# Reading a nanobody interface on a DUF5606 protein

The surface this nanobody covers on its target, a DUF5606 domain-containing protein from Sediminibacterium, spans exposed strands, a loop and neighbouring helices.

Target sequence: MEYNKLISVTGMSGLFEMVSSKNDGAIVKSLEDNSTKFVSSRVHNFSHLESIEVYTIRENVNLADVFKAMEASTEALPAEKDPAATKAYFQKVFPDMDFDRVYASDMKKMVKWFRILKANNVKIELTEAPEEAE

Starting nanobody: QVQLQESGGGLVQAGGSLRLSCAASGNFYRFIQMGWYRQAPGKERELVAGINFFGIMNYADSVKGRFTISRDNAKNTVYLQMNSLKPEDTAVYYCAVEMPPSFGSPGDKDYWGQGTQVTVSS

Co-folded model of the target and the binder:
Amino acid sequence: MEYNKLISVTGMSGLFEMVSSKNDGAIVKSLEDNSTKFVSSRVHNFSHLESIEVYTIRENVNLADVFKAMEASTEALPAEKDPAATKAYFQKVFPDMDFDRVYASDMKKMVKWFRILKANNVKIELTEAPEEAE
Amino acid sequence: QVQLQESGGGLVQAGGSLRLSCAASGNFYRFIQMGWYRQAPGKERELVAGINFFGIMNYADSVKGRFTISRDNAKNTVYLQMNSLKPEDTAVYYCAVEMPPSFGSPGDKDYWGQGTQVTVSS
Repeated sequence: MEYNKLISVTGMSGLFEMVSSKNDGAIVKSLEDNSTKFVSSRVHNFSHLESIEVYTIRENVNLADVFKAMEASTEALPAEKDPAATKAYFQKVFPDMDFDRVYASDMKKMVKWFRILKANNVKIELTEAPEEAE
Repeated sequence: QVQLQESGGGLVQAGGSLRLSCAASGNFYRFIQMGWYRQAPGKERELVAGINFFGIMNYADSVKGRFTISRDNAKNTVYLQMNSLKPEDTAVYYCAVEMPPSFGSPGDKDYWGQGTQVTVSS
């Protein structure tokens, strides 16, 4: 299962793989329970996981960089429903994160999504961009 | 952060063709959707053609069958092929993209190009 094929959907928990698409939505498969369902693009926004960025005290970074830092860390993954624990975790693991902008709900998502990625043995890597003309 | 560079506008006679290009900085996969809009003097900006997240094209009724939107993922570029041009197609044409949200941002961001003038003479 490739990192670059994963998507997130507004209003739905977890991560998904797109099975098929139509004019007004897609059939997606949940990485949590392998269930499939139709998701309307009229109600939901879809985002490629590899395109999501995180605010830092410097320039934004790709979410994959945060996941790689989490993967390299020996810190125990916190309970995602505990805002203080999740903030403390990221302060140790990715201290450049902009904790004034990145809210507890964002950090909860990052912890949950990381658990899903590890449970599915997803290799965290970005698709290399083709060389661009000047 | 995201920069869009439009090109290909100009003066053309009615019945003629033009091809607009919009080159985006960065990886094309970062965009939720992209499209071409136009605004004639004294009128509201309107959608001309778009490509949604699934890669599905949509067109304003006034341009269906005459205009075609396409993209080249390798060049991170979106095109608008405009055929059978009419004087009423005269407008400034804008490329626009919708970016995915970032953690730490309240929502999606729209980015617009500077616009390119298309003038169709009778």

Numbering runs sequentially along each chain, without an antibody scheme. All structures and effects come from comparing computed models, not from measurement. Each mutant is built on and judged against the reference, the best design so far. Replacements are always in the binder.

## 1. p.Ile56Arg/p.Gly104Asp

Ile56 in CDR2 grazes target Lys22 and Asn23, while the backbone of Gly104 in CDR3 hydrogen-bonds to target Asp106. The way I see it, this pair is a predicted loss for binding. No reliable pose emerges, but each new charge would sit near a like charge.

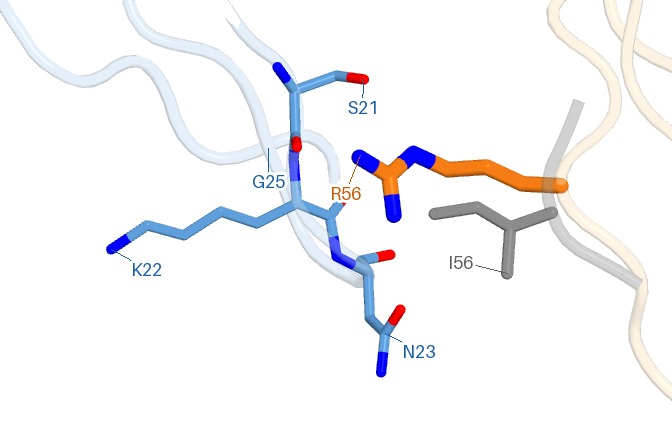
p.Ile56Arg overlaid on the reference pose near target Lys22 and Asn23, with the old side chain gray, the new one orange and target residues blue. Only one of the repeated predictions is pictured each time, with dashes for its possible hydrogen bonds; some don't hold up in repeat predictions, and the text doesn't count them.

## 2. p.Ser102His/p.Gly104Val/p.Ser105Phe

In CDR3, Ser102 rests on target Glu53 and Tyr55, Gly104 bonds to target Asp106, and Ser105 lies against that same tyrosine. Due to these replacements, the modelled interaction is undermined. The placement is uncertain; three larger residues may crowd the loop.

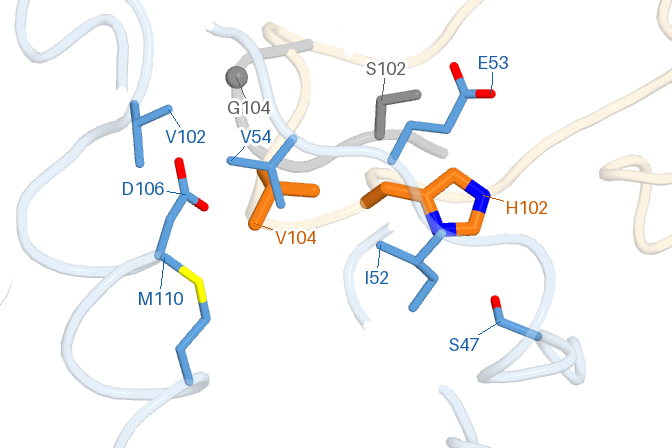
p.Ser102His and p.Gly104Val near target Glu53 and Asp106.

## 3. p.Ile56Ser/p.Phe103Tyr

Ile56 is peripheral, whereas Phe103 nestles among target Ile52, Val54, Leu63, Asp106, Lys109, Met110 and Trp113. In this variant, the binder's predicted hold is weaker. Without a dependable pose, I can only suspect that this largely greasy pocket dislikes a hydroxyl.

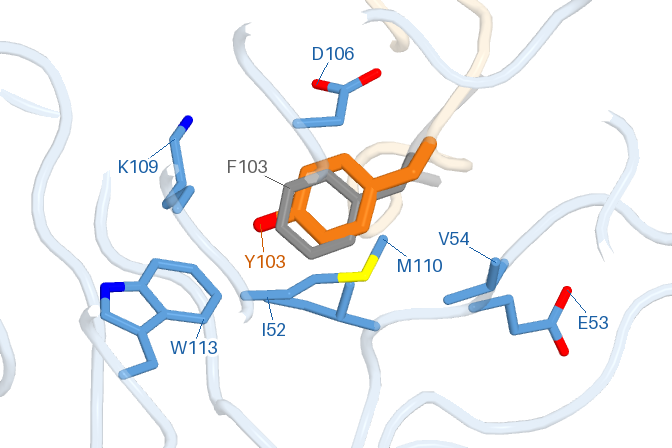
p.Phe103Tyr among target Ile52, Val54, Met110 and Trp113.

## 4. p.Tyr29Arg/p.Arg30Ser

In CDR1, Tyr29 brushes target Thr127 and Arg30 leans on target Ser51. Under this variant, interaction with the target is predicted to be favoured, so it becomes the reference.

Arg29 forms a salt bridge with target Glu50, hydrogen-bonds to the target's Thr127 backbone and packs against its Ser51 and Leu126. Ser30 makes only light contact. Binder Ile32 gains target Ser47, while binder Pro100 loses target Ser51. Shifting the arginine one place probably lets its charge find a partner, though neither replacement is tested alone.

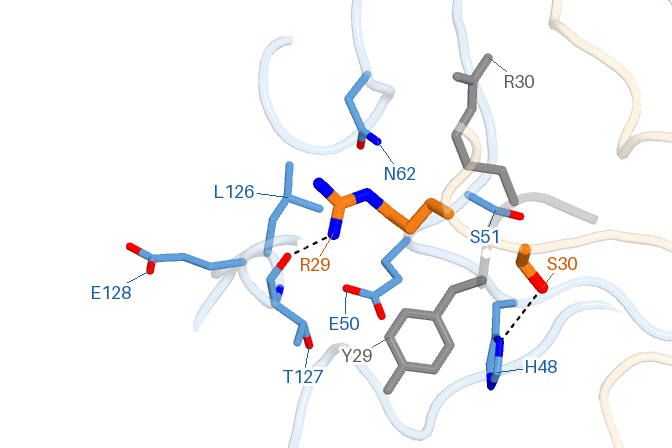
p.Tyr29Arg and p.Arg30Ser near target Glu50, Ser51 and Thr127.

## 5. p.Met57Thr/p.Pro101Arg/p.Gly104Arg

Met57 in CDR2 skims target Asn23, and Pro101 in CDR3 skims target Ser47, Ile52 and Glu53. Gly104 now lightly touches target Tyr55, Arg101, Val102 and Asp106. Logged all three. Predicted affinity: sharply worsened. No convincing pose results. Proline restricts a backbone and glycine permits unusual turns, so losing both may reshape CDR3.

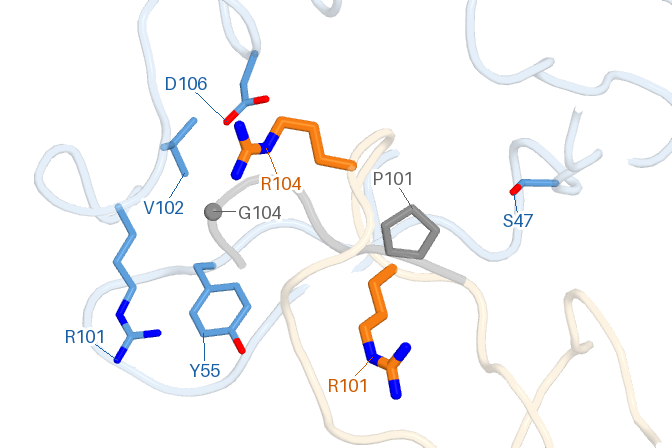
p.Pro101Arg and p.Gly104Arg overlaid on the reference pose near target Tyr55 and Asp106.

## 6. p.Arg29Phe/p.Pro101Ile

Arg29 pairs with target Glu50, while Pro101 has only glancing contacts. The way I see it, this is a large predicted loss for binding. The pose is unresolved, but phenylalanine can supply neither the salt bridge nor the side-chain hydrogen bond, and losing proline may compound that.

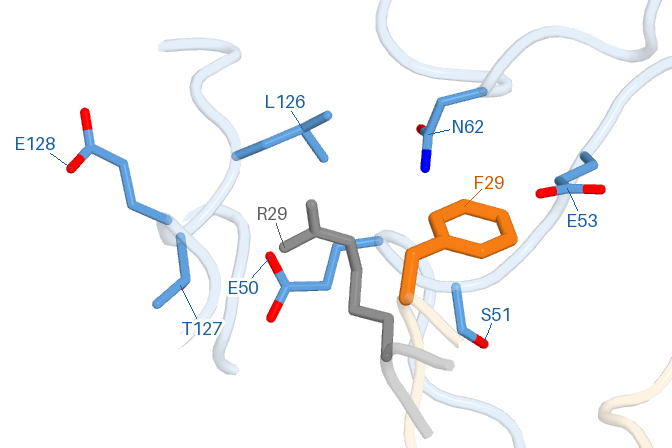
p.Arg29Phe overlaid on the reference pose near target Glu50 and Thr127.

## 7. p.Gly104Ser/p.Lys109Glu

Gly104 sits near target Asp106; the binder's own Lys109, in CDR3, has no steady target contact. Due to this pair, the computed interaction is badly undermined, with no trustworthy pose. Even serine may be too much at 104, although the charge reversal could also disturb the loop.

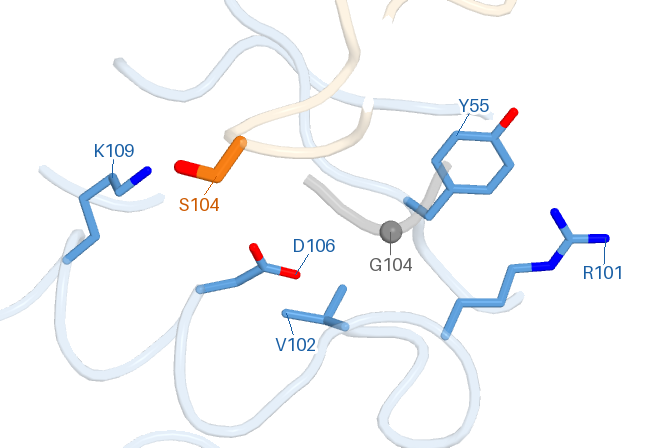
p.Gly104Ser overlaid on the reference pose near target Val102 and Asp106.

## 8. p.Ser102Phe/p.Gly104Val

Ser102, against target Glu53 and Tyr55, and Gly104, near target Asp106, flank the binder's Phe103. In this variant, the predicted hold is far weaker. The model cannot settle on a placement; bulky neighbours may keep Phe103 from its pocket.

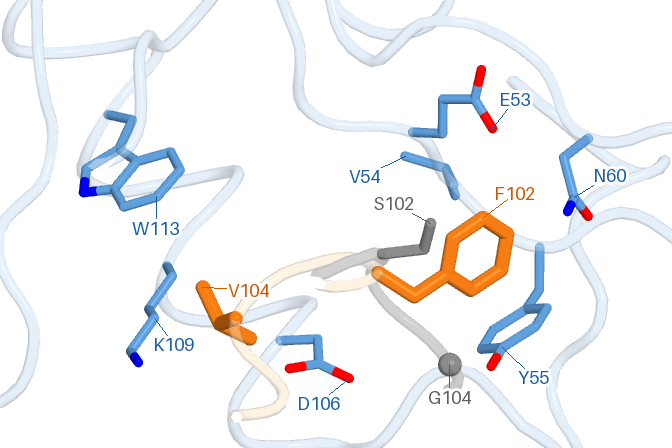
p.Ser102Phe and p.Gly104Val near target Glu53, Tyr55 and Asp106.

## 9. p.Ser30Arg/p.Ser102Gly

Ser30 grazes target His48 and Ser51, and Ser102 packs on target Glu53 and Tyr55. Under this variant, interaction is expected to be strongly disfavoured, and no firm pose appears. The starting design accommodates Arg30, but here it adjoins Arg29. Glycine at 102 may also loosen CDR3.

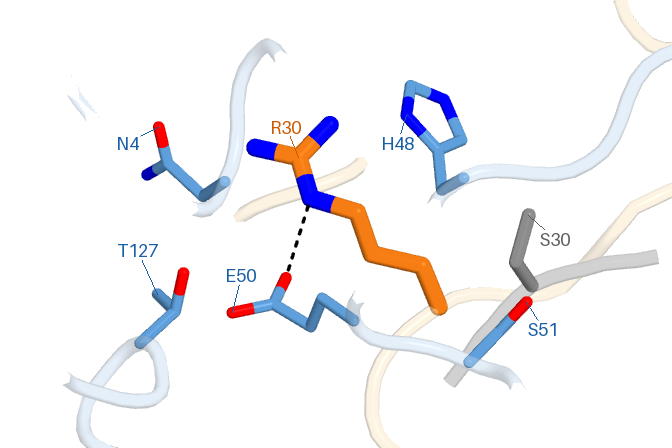
p.Ser30Arg near target His48, Glu50 and Ser51.

## 10. p.Ile32Asn/p.Phe54Leu

Ile32 in CDR1 contacts target Asn45 and Ser47; Phe54 in CDR2 covers target Ile7, Met18, Phe46 and His48. Logged both. Predicted affinity: improved, making this the reference.

Asn32 hydrogen-bonds to target Ser47, and Leu54 keeps the three hydrophobic partners. Binder Phe53 gains target Ile7, Phe46 and Ser47, while binder Ile56 loses target Ser21. Plausibly, the amide suits its polar neighbour and the smaller leucine lets the adjacent ring settle in.

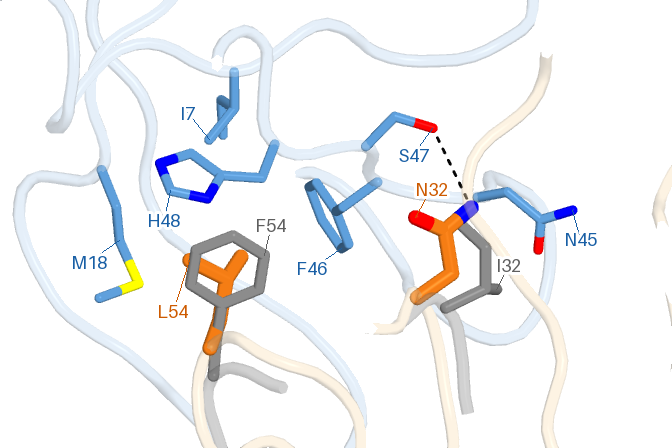
p.Ile32Asn and p.Phe54Leu near target Ile7, Met18, Phe46 and Ser47.

## 11. p.Met57Thr/p.Pro100Lys/p.Ser105Asp

Met57 brushes target Asp24. In CDR3, Pro100 is back against target Ser51, and Ser105 lies on target Tyr55. The way I see it, this trio is a major predicted loss for binding.

Lys100 makes a salt bridge with target Glu53, but Thr57 and Asp105 touch only lightly, and binder Asn32 loses its hydrogen bond. A new charge pair apparently cannot offset the other changes.

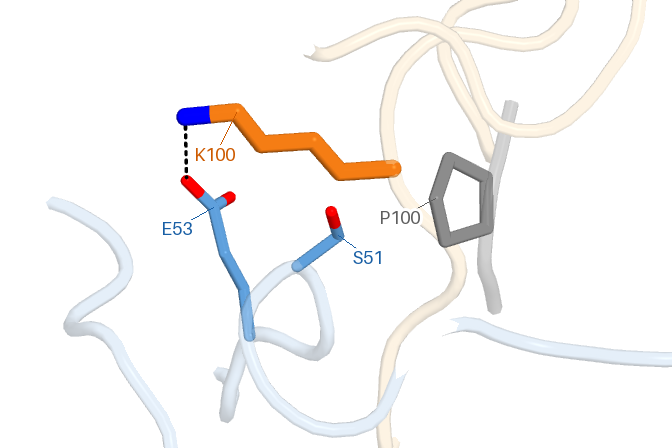
p.Pro100Lys near target Ser51 and Glu53.

## 12. p.Met57Thr/p.Pro100Lys

Again Met57 starts beside target Asp24 and Pro100 against target Ser51, but Ser105 stays. Due to these two replacements, the modelled interaction is severely undermined, leaving no credible pose. The previous loss therefore does not require Asp105.

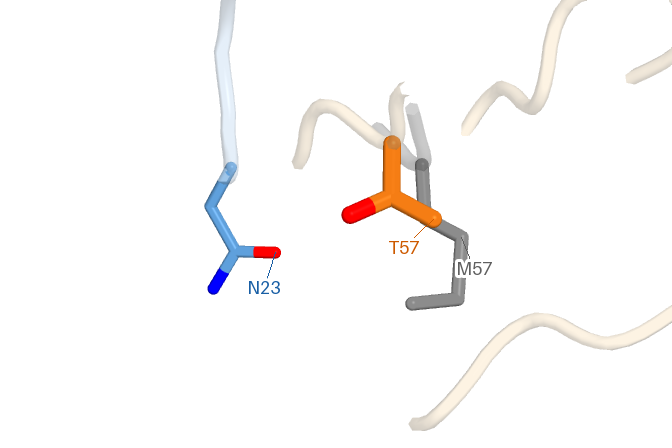
p.Met57Thr near target Asn23.

## 13. p.Phe53Tyr/p.Asn58Arg/p.Ser105Asp

In CDR2, Phe53 contacts target Ile7, Phe46, Ser47 and His48, and Asn58 grazes target Asp24 and Arg42. Ser105 rests on target Tyr55. In this variant, the predicted hold is stronger, and it becomes the reference.

Tyr53 packs against target Ile7 and His48 and hydrogen-bonds to the histidine. Asp105 keeps target Tyr55, while Arg58 has no steady partner. Binder Ile56 loses target Asp24 and Phe46, and binder Lys64 no longer sits near the like-charged target Arg42. The new bond and reduced repulsion could both help.

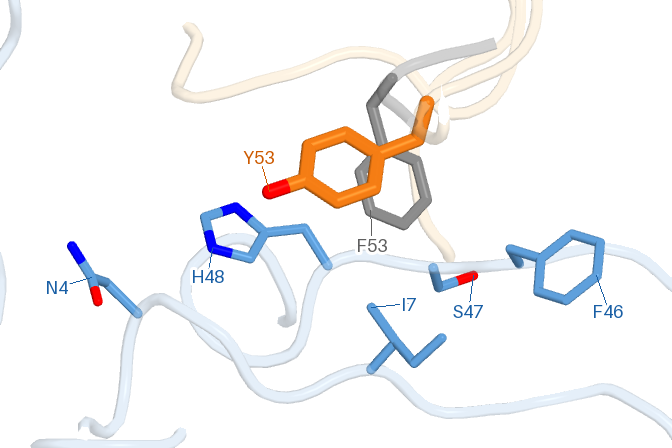
p.Phe53Tyr near target Ile7 and His48.

## 14. p.Met57Thr/p.Pro100Lys/p.Gly104Arg

Met57 skims target Asn23, Pro100 meets target Ser51, and Gly104 lies near target Arg101 and Asp106. Under this variant, interaction is predicted to be heavily disfavoured. No clear pose forms, and once more I suspect a distorted CDR3.

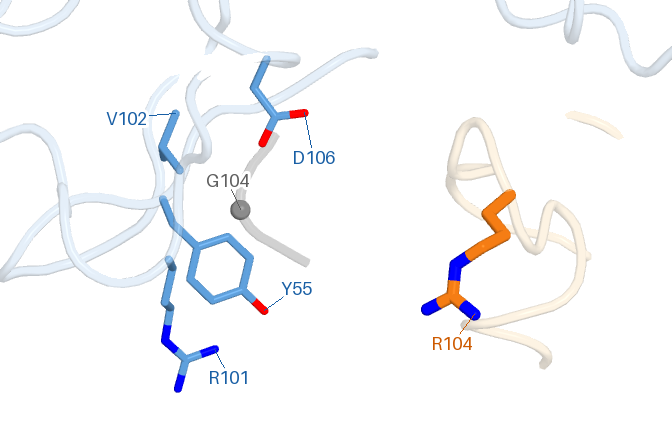
p.Gly104Arg overlaid on the reference pose near target Arg101 and Asp106.

## 15. p.Met57Thr/p.Pro101Arg

Met57 brushes target Asn23, and Pro101 brushes target Ser47, Ile52 and Glu53. Logged both. Predicted affinity: greatly worsened.

Binder Arg101 forms a salt bridge with target Asp106, binder Ser30 gains a hydrogen bond to target His48, and Thr57 grazes target Asp24. These contacts do not explain the drop. Every p.Met57Thr mutant also removes a proline, so the two suspects cannot be separated.

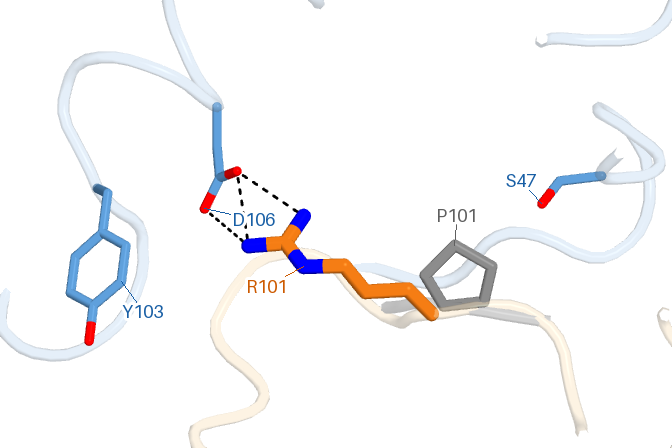
p.Pro101Arg near target Ser47 and Asp106.

## What this target wants

The best design is mutant 13, carrying p.Tyr29Arg/p.Arg30Ser/p.Ile32Asn/p.Phe53Tyr/p.Phe54Leu/p.Asn58Arg/p.Ser105Asp. Its predicted binding is far better than the starting design's, with moderate confidence in the interface.

Final nanobody: QVQLQESGGGLVQAGGSLRLSCAASGNFRSFNQMGWYRQAPGKERELVAGINYLGIMRYADSVKGRFTISRDNAKNTVYLQMNSLKPEDTAVYYCAVEMPPSFGDPGDKDYWGQGTQVTVSS

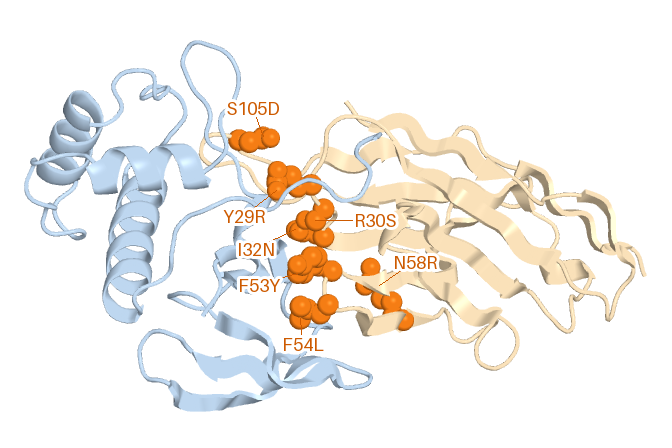
The final complex, with the target pale blue, the binder pale orange and side chains differing from the start as orange spheres.

The predictions favour keeping binder Phe103 in the pocket around target Met110 and Trp113, with its backbone bonded to target Glu53 and Tyr55. Around it, they favour prolines at 100 and 101, serine at 102 and glycine at 104.

In CDR1, they favour arginine at 29 for target Glu50, and compact polar residues at 30 and 32 to bond with target Ser51 and Ser47. In CDR2, they favour tyrosine at 53 for target His48, and leucine at 54 for the patch of target Ile7, Met18 and Phe46.

They argue against bulk beside Phe103, any tested side chain at 104, and trading a CDR3 proline for a salt bridge alongside p.Met57Thr. Since replacements always come in groups, these preferences remain inferences.